# Fitting a minibinder to a phage excisionase

A binder for this phage excisionase from Betaproteobacteria faces a mixed surface, where greasy side chains lie among charged ones and exposed backbone. Covering the greasy parts releases water, but burying a polar group without a partner has a cost.

The target sequence, possibly one domain of the protein, is: MKWVKLTKYCALSGDTPDAVYAKNRKRIWIEGIHYRKVEDGCIWINIEEVEKWVAQVPVQPQQRHVA

The starting binder, 94 residues long, is: SMSVADYASLAKSLLAAGASFEEAGEVVISALQGASEAMVRQVEMIFVNIALQLMNENEGDEEAEAEIEKTLKKIKKKLKKLRKKARKEEAANQ

Backbone model:
Amino acid sequence: MKWVKLTKYCALSGDTPDAVYAKNRKRIWIEGIHYRKVEDGCIWINIEEVEKWVAQVPVQPQQRHVA
Amino acid sequence: SMSVADYASLAKSLLAAGASFEEAGEVVISALQGASEAMVRQVEMIFVNIALQLMNENEGDEEAEAEIEKTLKKIKKKLKKLRKKARKEEAANQ
């Protein structure tokens, strides 16, 4: 219910699978929280946790330019 | 000013009150007038997540799923126009 396959998430979001892999690799999204890799190798996205993340992330560029 | 969380709460409150996805989208888009390009991009992701939740709630109903996707496309198109307007206004202020 709160989990969607990576392909469905990408179809609606417009993100590529590689963009998601990058977030996972950089630990911007955390396994067991935002996504889960199941035994068959499929990645599932927890849309409830991703929504929380989106709502919490500061709006750039203002924050990025303050060194 | 409104945060990404404030826009998300507005959309969810409207849906809880019985507004359609399209109606909630129109209200939030109206509230986004004048927002930065970066803010509009993040609020777009809120709408994507709402659409995914609605799709899960309507799994197996092909007509409902198509309508949700159609509505999301309309919202994204209007958000693209807002982003272009924000860029144009920034350029005009230079």

All structures and binding effects here are computed, and none has been measured. Every substitution is in the binder, and each mutant is compared with the template, the best design so far.

## Helix 3 and its neighbours

Problem: Suppose A38M, V48T, A51L and E65Q were present. Would this be a poorer binder?

Solution: Yes, a far poorer one, by prediction. In the template, V48 rests against target L12 and S13, while the other three residues only graze the target. The mutant has no reliably modelled position on the target, so the cause stays open.

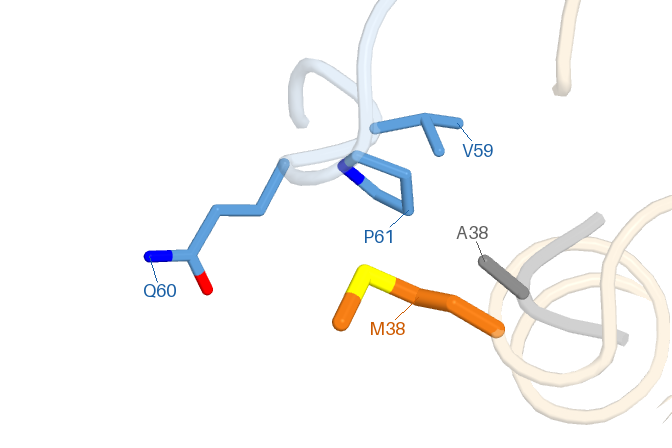
A38M is shown beside target V59, Q60 and P61, with the old side chain gray, the new one orange and target residues blue. Dashes in these pictures mark polar contacts in a single prediction; the text follows the consensus of the predictions, so the two can differ.

Problem: After Q42R and V48L, does binding go down?

Solution: Yes, predicted binding falls. Binder Q42 normally hydrogen-bonds to the backbone of target V57 and lies against V59. Arginine may suit that spot poorly, or leucine may crowd target L12, but no dependable complex emerges to tell us.

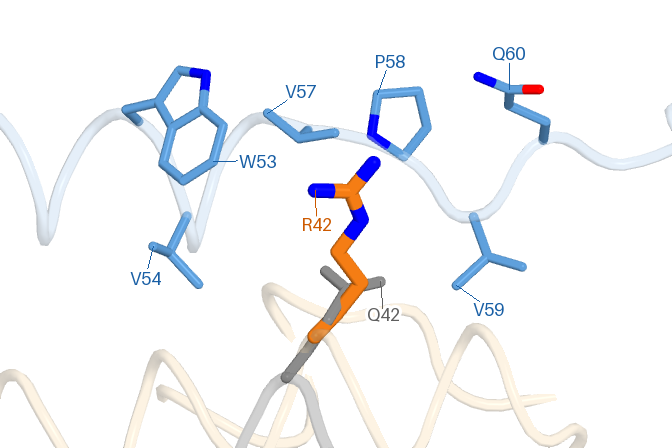
Q42R is shown near target V54, V57 and V59.

Problem: Will the target be bound less tightly after A5W, Q42Y, V48I and Q53Y?

Solution: Yes, less tightly, as modelled. Every side chain grows, and the glutamine hydrogen bonds to target V57 and E51 are given up. Crowding is plausible, though the binder's placement is too uncertain to single out a substitution.

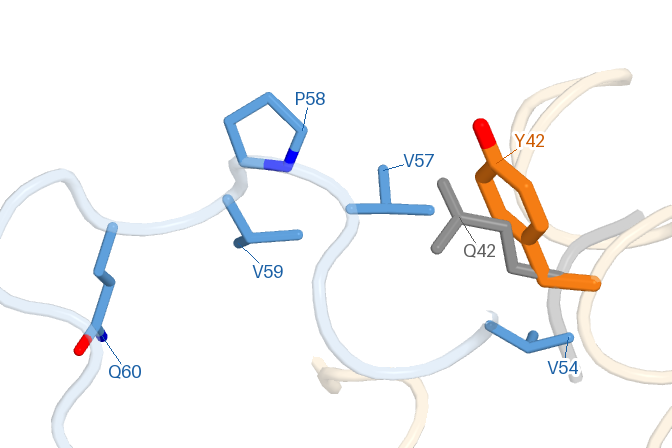
Q42Y is shown near target V54, V57 and V59.

## Helix 3 near the target's N-terminus

Problem: Does N56F make this a weaker binder?

Solution: Yes, it is predicted to be weaker. Binder N56 touches target M1 and hydrogen-bonds to its backbone. Phenylalanine cannot make that bond, and the mutant finds no convincing way to dock.

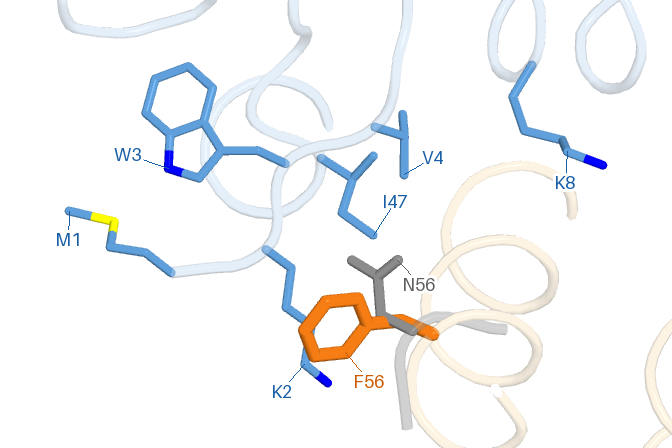
N56F is shown near target M1, K2 and V4.

Problem: In which direction does N56L push binding?

Solution: Upward, in the prediction. Leucine also gives up the bond to target M1, but settles against target K2 and V4. A nonpolar side chain therefore seems welcome, provided it fits better than a rigid ring does. N56L joins the template.

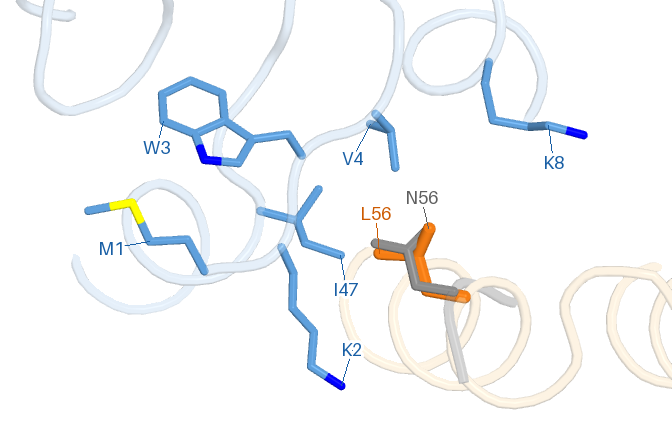
N56L is shown near target M1, K2 and V4.

Problem: Suppose N49M and Q53S were present. Would the design bind more poorly?

Solution: No, it is predicted to bind far better. Where binder N49 touches only target E51, methionine reaches Y9, I47 and V50 too. Serine gives up the hydrogen bond from binder Q53 to target E51 and only brushes K2 and I47, while binder I46 gains target A55. Filling a hydrophobic hollow probably helps, though the substitutions are not tested apart. Both are kept.

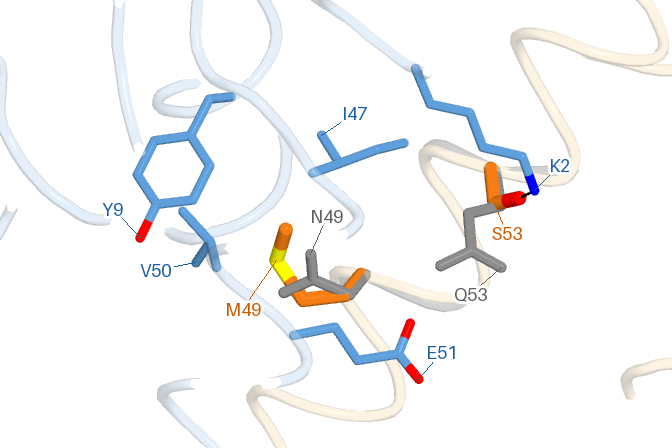
N49M and Q53S are shown with target K2, Y9, I47, V50 and E51.

## Around target E51 and V54

Problem: After V4I and I46L, does binding drop?

Solution: Yes, predicted binding drops sharply. Binder V4 and I46 both cover target V54 and A55. Isoleucine at 4 shifts to target A55 and V59, while leucine at 46 only skims E51 and V54. Binder M45 and M55 also lose target S13 and L12, respectively. Shape evidently matters even among similar greasy residues.

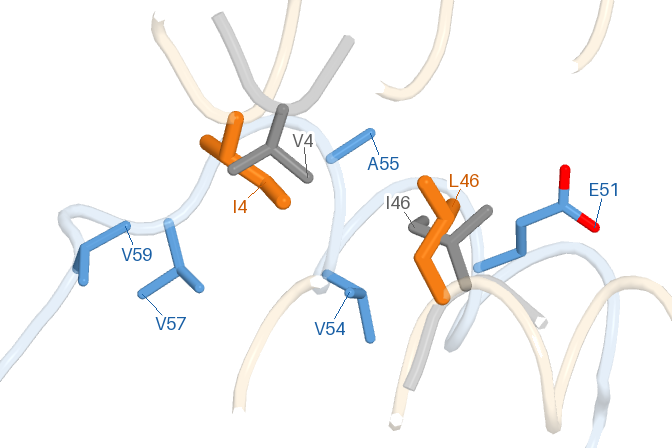
V4I and I46L are shown with target E51, V54, A55 and V59.

Problem: Will the target be held less tightly after K12Y and E37D?

Solution: Yes, the computed grip loosens. Binder K12 forms a salt bridge with target E51, whereas tyrosine offers packing and a neutral hydrogen bond. Position 37 has no lasting contact either way. Binder M49 loses target Y9, and binder M55 loses target L12. The missing charge pair may contribute.

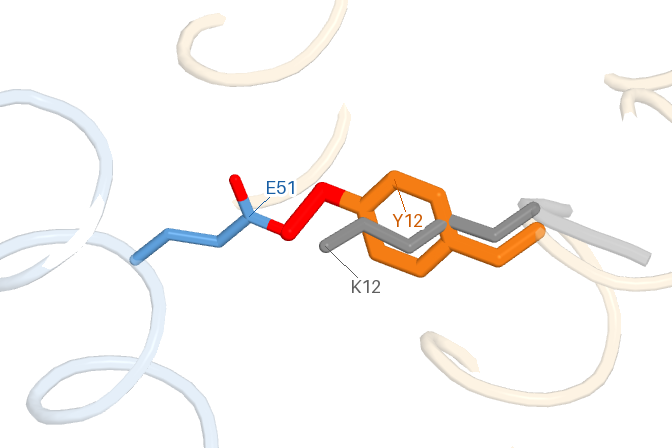
K12Y is shown with target E51.

Problem: Do Q42V and L72Y make this a weaker binder?

Solution: Yes, much weaker, by prediction. Valine still touches target V59 but cannot replace glutamine's hydrogen bonds, which in this template reach the backbone of target V54 and V57. Tyrosine at 72 stays on target L12, as leucine does. Binder E65 gains a salt bridge to target K8, but binder V4 leaves target V54 and binder K76 releases the backbone of target L12. Lost backbone bonds are a likely cost.

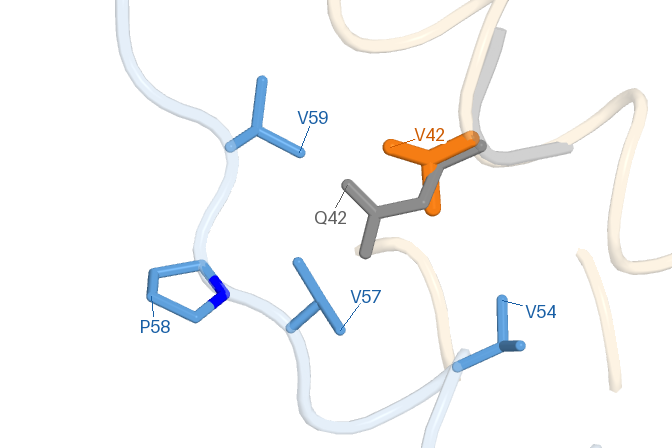
Q42V is shown with target V54, V57 and V59.

Problem: In which direction does S53E push binding?

Solution: Nowhere much; predicted binding stays about level. Serine hardly meets the target, while glutamate forms a salt bridge with target K2. However, binder E57 loses its own bridge to that lysine, and the new charge sits near target E51. The effects appear to cancel, and the template keeps serine.

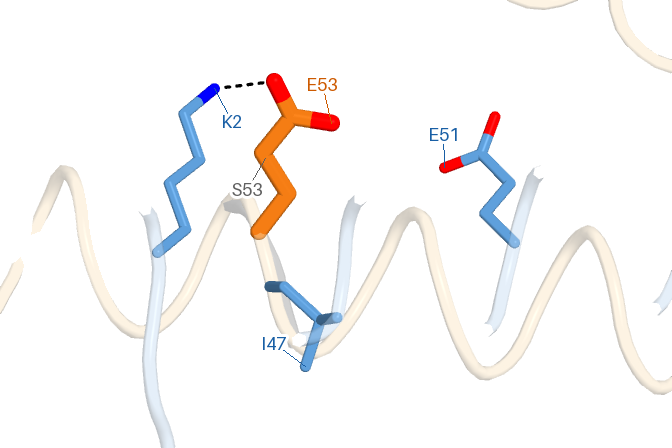
S53E is shown with target K2, I47 and E51.

Problem: Suppose I46Y were present. Would this be a poorer binder?

Solution: Yes, far poorer in the model. Tyrosine leaves isoleucine's seat on target V54 and A55 to touch and hydrogen-bond with E51. Binder V4 loses target V54, and binder M49 loses target Y9. The new bond apparently cannot repay the lost packing.

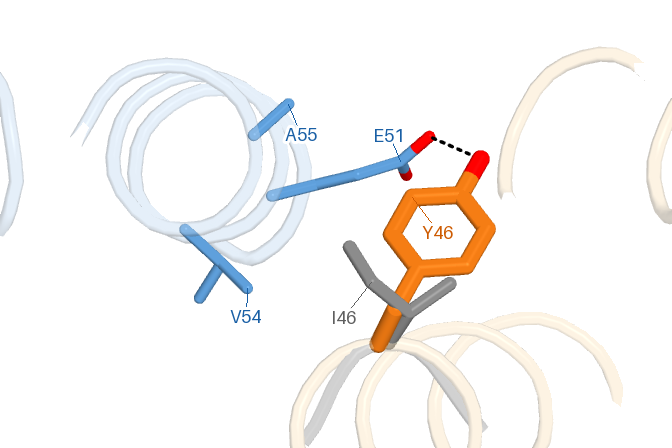
I46Y is shown with target E51, V54 and A55.

Problem: After M49R and L56Q, does binding go down?

Solution: Yes, it is expected to fall steeply. In the template, M49 covers target Y9, I47, V50 and E51, and L56 covers target K2, V4 and I47. Polar replacements would be costly to bury there, although the mutant yields no trustworthy complex to confirm this.

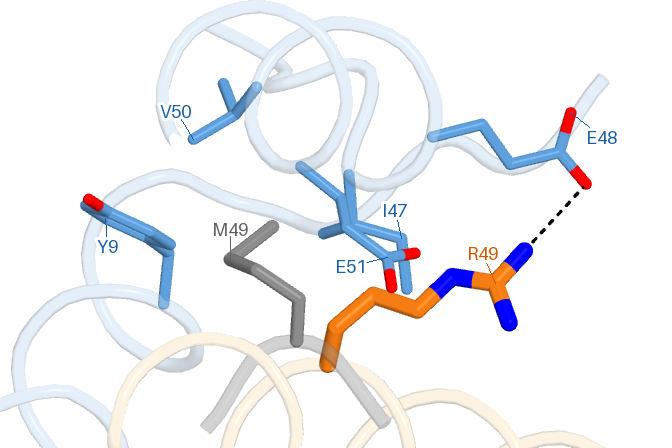
M49R is shown near target Y9, I47, V50 and E51.

## Across the target's two helices

Problem: Will the target be bound less tightly after V48I?

Solution: Yes, less tightly, by prediction. Isoleucine touches target L12 and S13 just as valine does, but binder M45 loses target S13. The extra carbon may prop the helices apart.

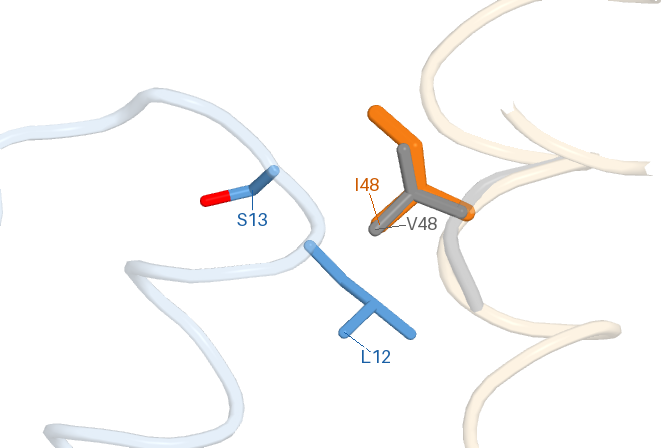
V48I is shown with target L12 and S13.

Problem: Do A8R, K12Y, L14A and E37D make this a weaker binder?

Solution: No, it is predicted to be stronger. Binder A8 has no lasting contact, but arginine lies against target E51 and forms a salt bridge. Tyrosine at 12 again trades lysine's bridge for packing and a hydrogen bond to that glutamate. Positions 14 and 37 stay off the target, and binder R41 gains target Q62.

Because K12Y with E37D fared worse on this same template, the difference lies in A8R, L14A or both. Arginine restoring the charge pair is the natural inference. All four are carried forward.

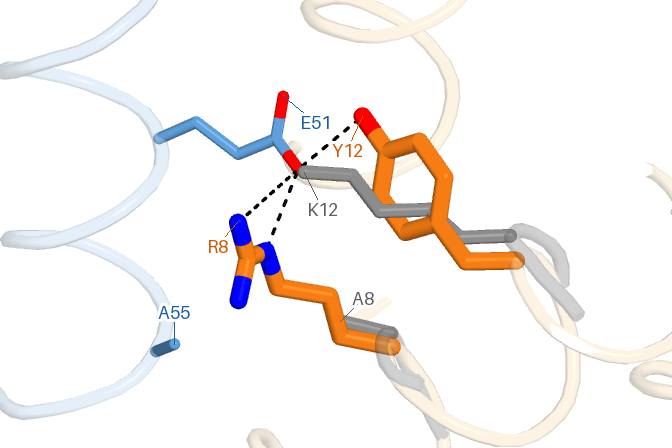
K12Y and A8R are shown with target E51 and A55.

Problem: In which direction does V4I alone push binding?

Solution: Far downward, as computed. Either side chain touches target A55. Binder L52 gains target V4 and K8, while binder M49 loses target Y9. The larger residue may shift the binder, but the contacts do little to explain so large a loss.

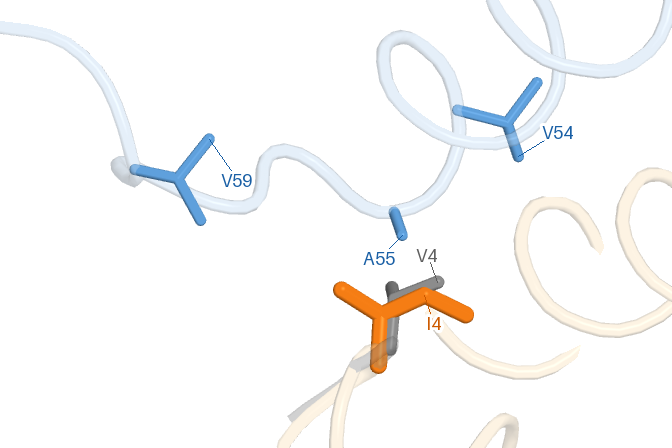
V4I is shown with target V54, A55 and V59.

Problem: Suppose L52F and K76I were present. Would the design bind more poorly?

Solution: Yes, far more poorly, by prediction. Phenylalanine keeps leucine's contacts with target Y9, L12 and I47 and adds V4 and K8. Isoleucine at 76, however, drops lysine's hydrogen bond to the backbone of target L12. Either that loss or the ring's bulk could be responsible.

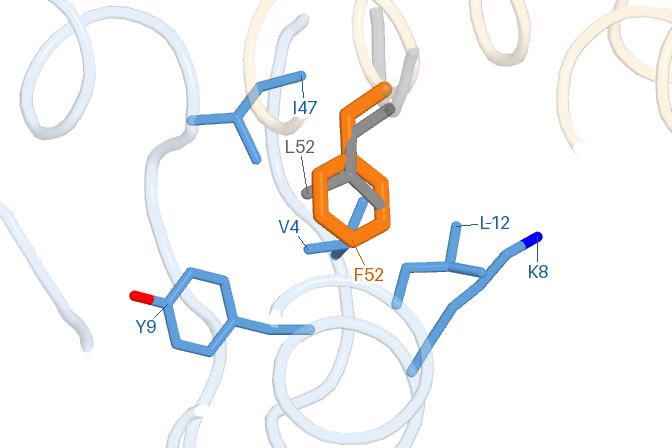
L52F is shown with target V4, K8, Y9, L12 and I47.

Problem: After I50V and E65R, does binding drop?

Solution: Yes, predicted binding drops greatly. Binder I50 only grazes target E51, and binder E65 only grazes target K8. Arginine might repel that lysine, or valine might loosen the binder's core. With no reliable docked structure, both remain guesses.

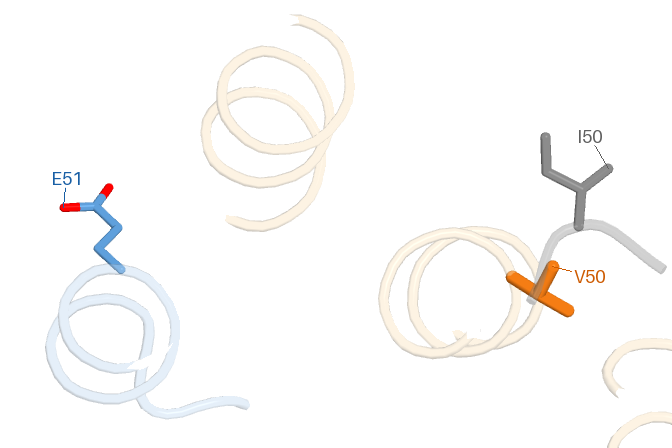
I50V is shown near target E51.

Problem: Will the target be held less tightly after V48T and E69Q?

Solution: Yes, the modelled hold weakens. Threonine keeps valine's contacts with target L12 and S13, and position 69 still only brushes L12. Binder R41 loses target Q62, and binder M45 loses target Y9. A hydroxyl may be unwelcome beside leucine, though V48T is never tested alone.

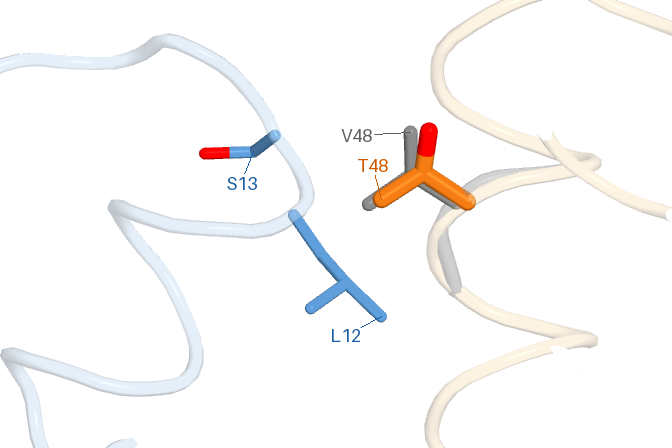
V48T is shown with target L12 and S13.

## What this target wants

The best design carries A8R, K12Y, L14A, E37D, N49M, Q53S and N56L. It is predicted to bind far better than the start, with a confidently modelled interface.

Its sequence is: SMSVADYRSLAYSALAAGASFEEAGEVVISALQGASDAMVRQVEMIFVMIALSLMLENEGDEEAEAEIEKTLKKIKKKLKKLRKKARKEEAANQ

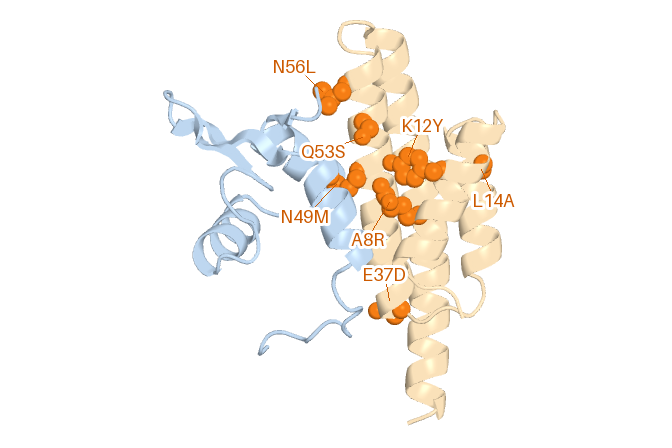
The final complex shows the target in pale blue and the binder in pale orange, with side chains that differ from the start as orange spheres.

The predictions favor a fitted hydrophobic stripe along binder helix 3. It runs from M45 and I46 over target V54, through V48 against target L12 and S13, to M49 and L52 on target Y9 and I47, and ends with L56 on target K2, V4 and I47. From helix 1, a compact valine at position 4 meets target A55.

Around this stripe, they favor polar partners: binder Q42 for the backbone of target V54 and V57, binder K76 for the backbone of target L12, and a positive charge for target E51, supplied by binder R8 with Y12 alongside. Binder position 53 accepts serine or glutamate about equally.

The predictions argue against extra bulk at binder positions 4, 46 and 48 and phenylalanine at 56. Less directly, they caution against making the stripe polar or giving up the backbone bonds from binder Q42 and K76.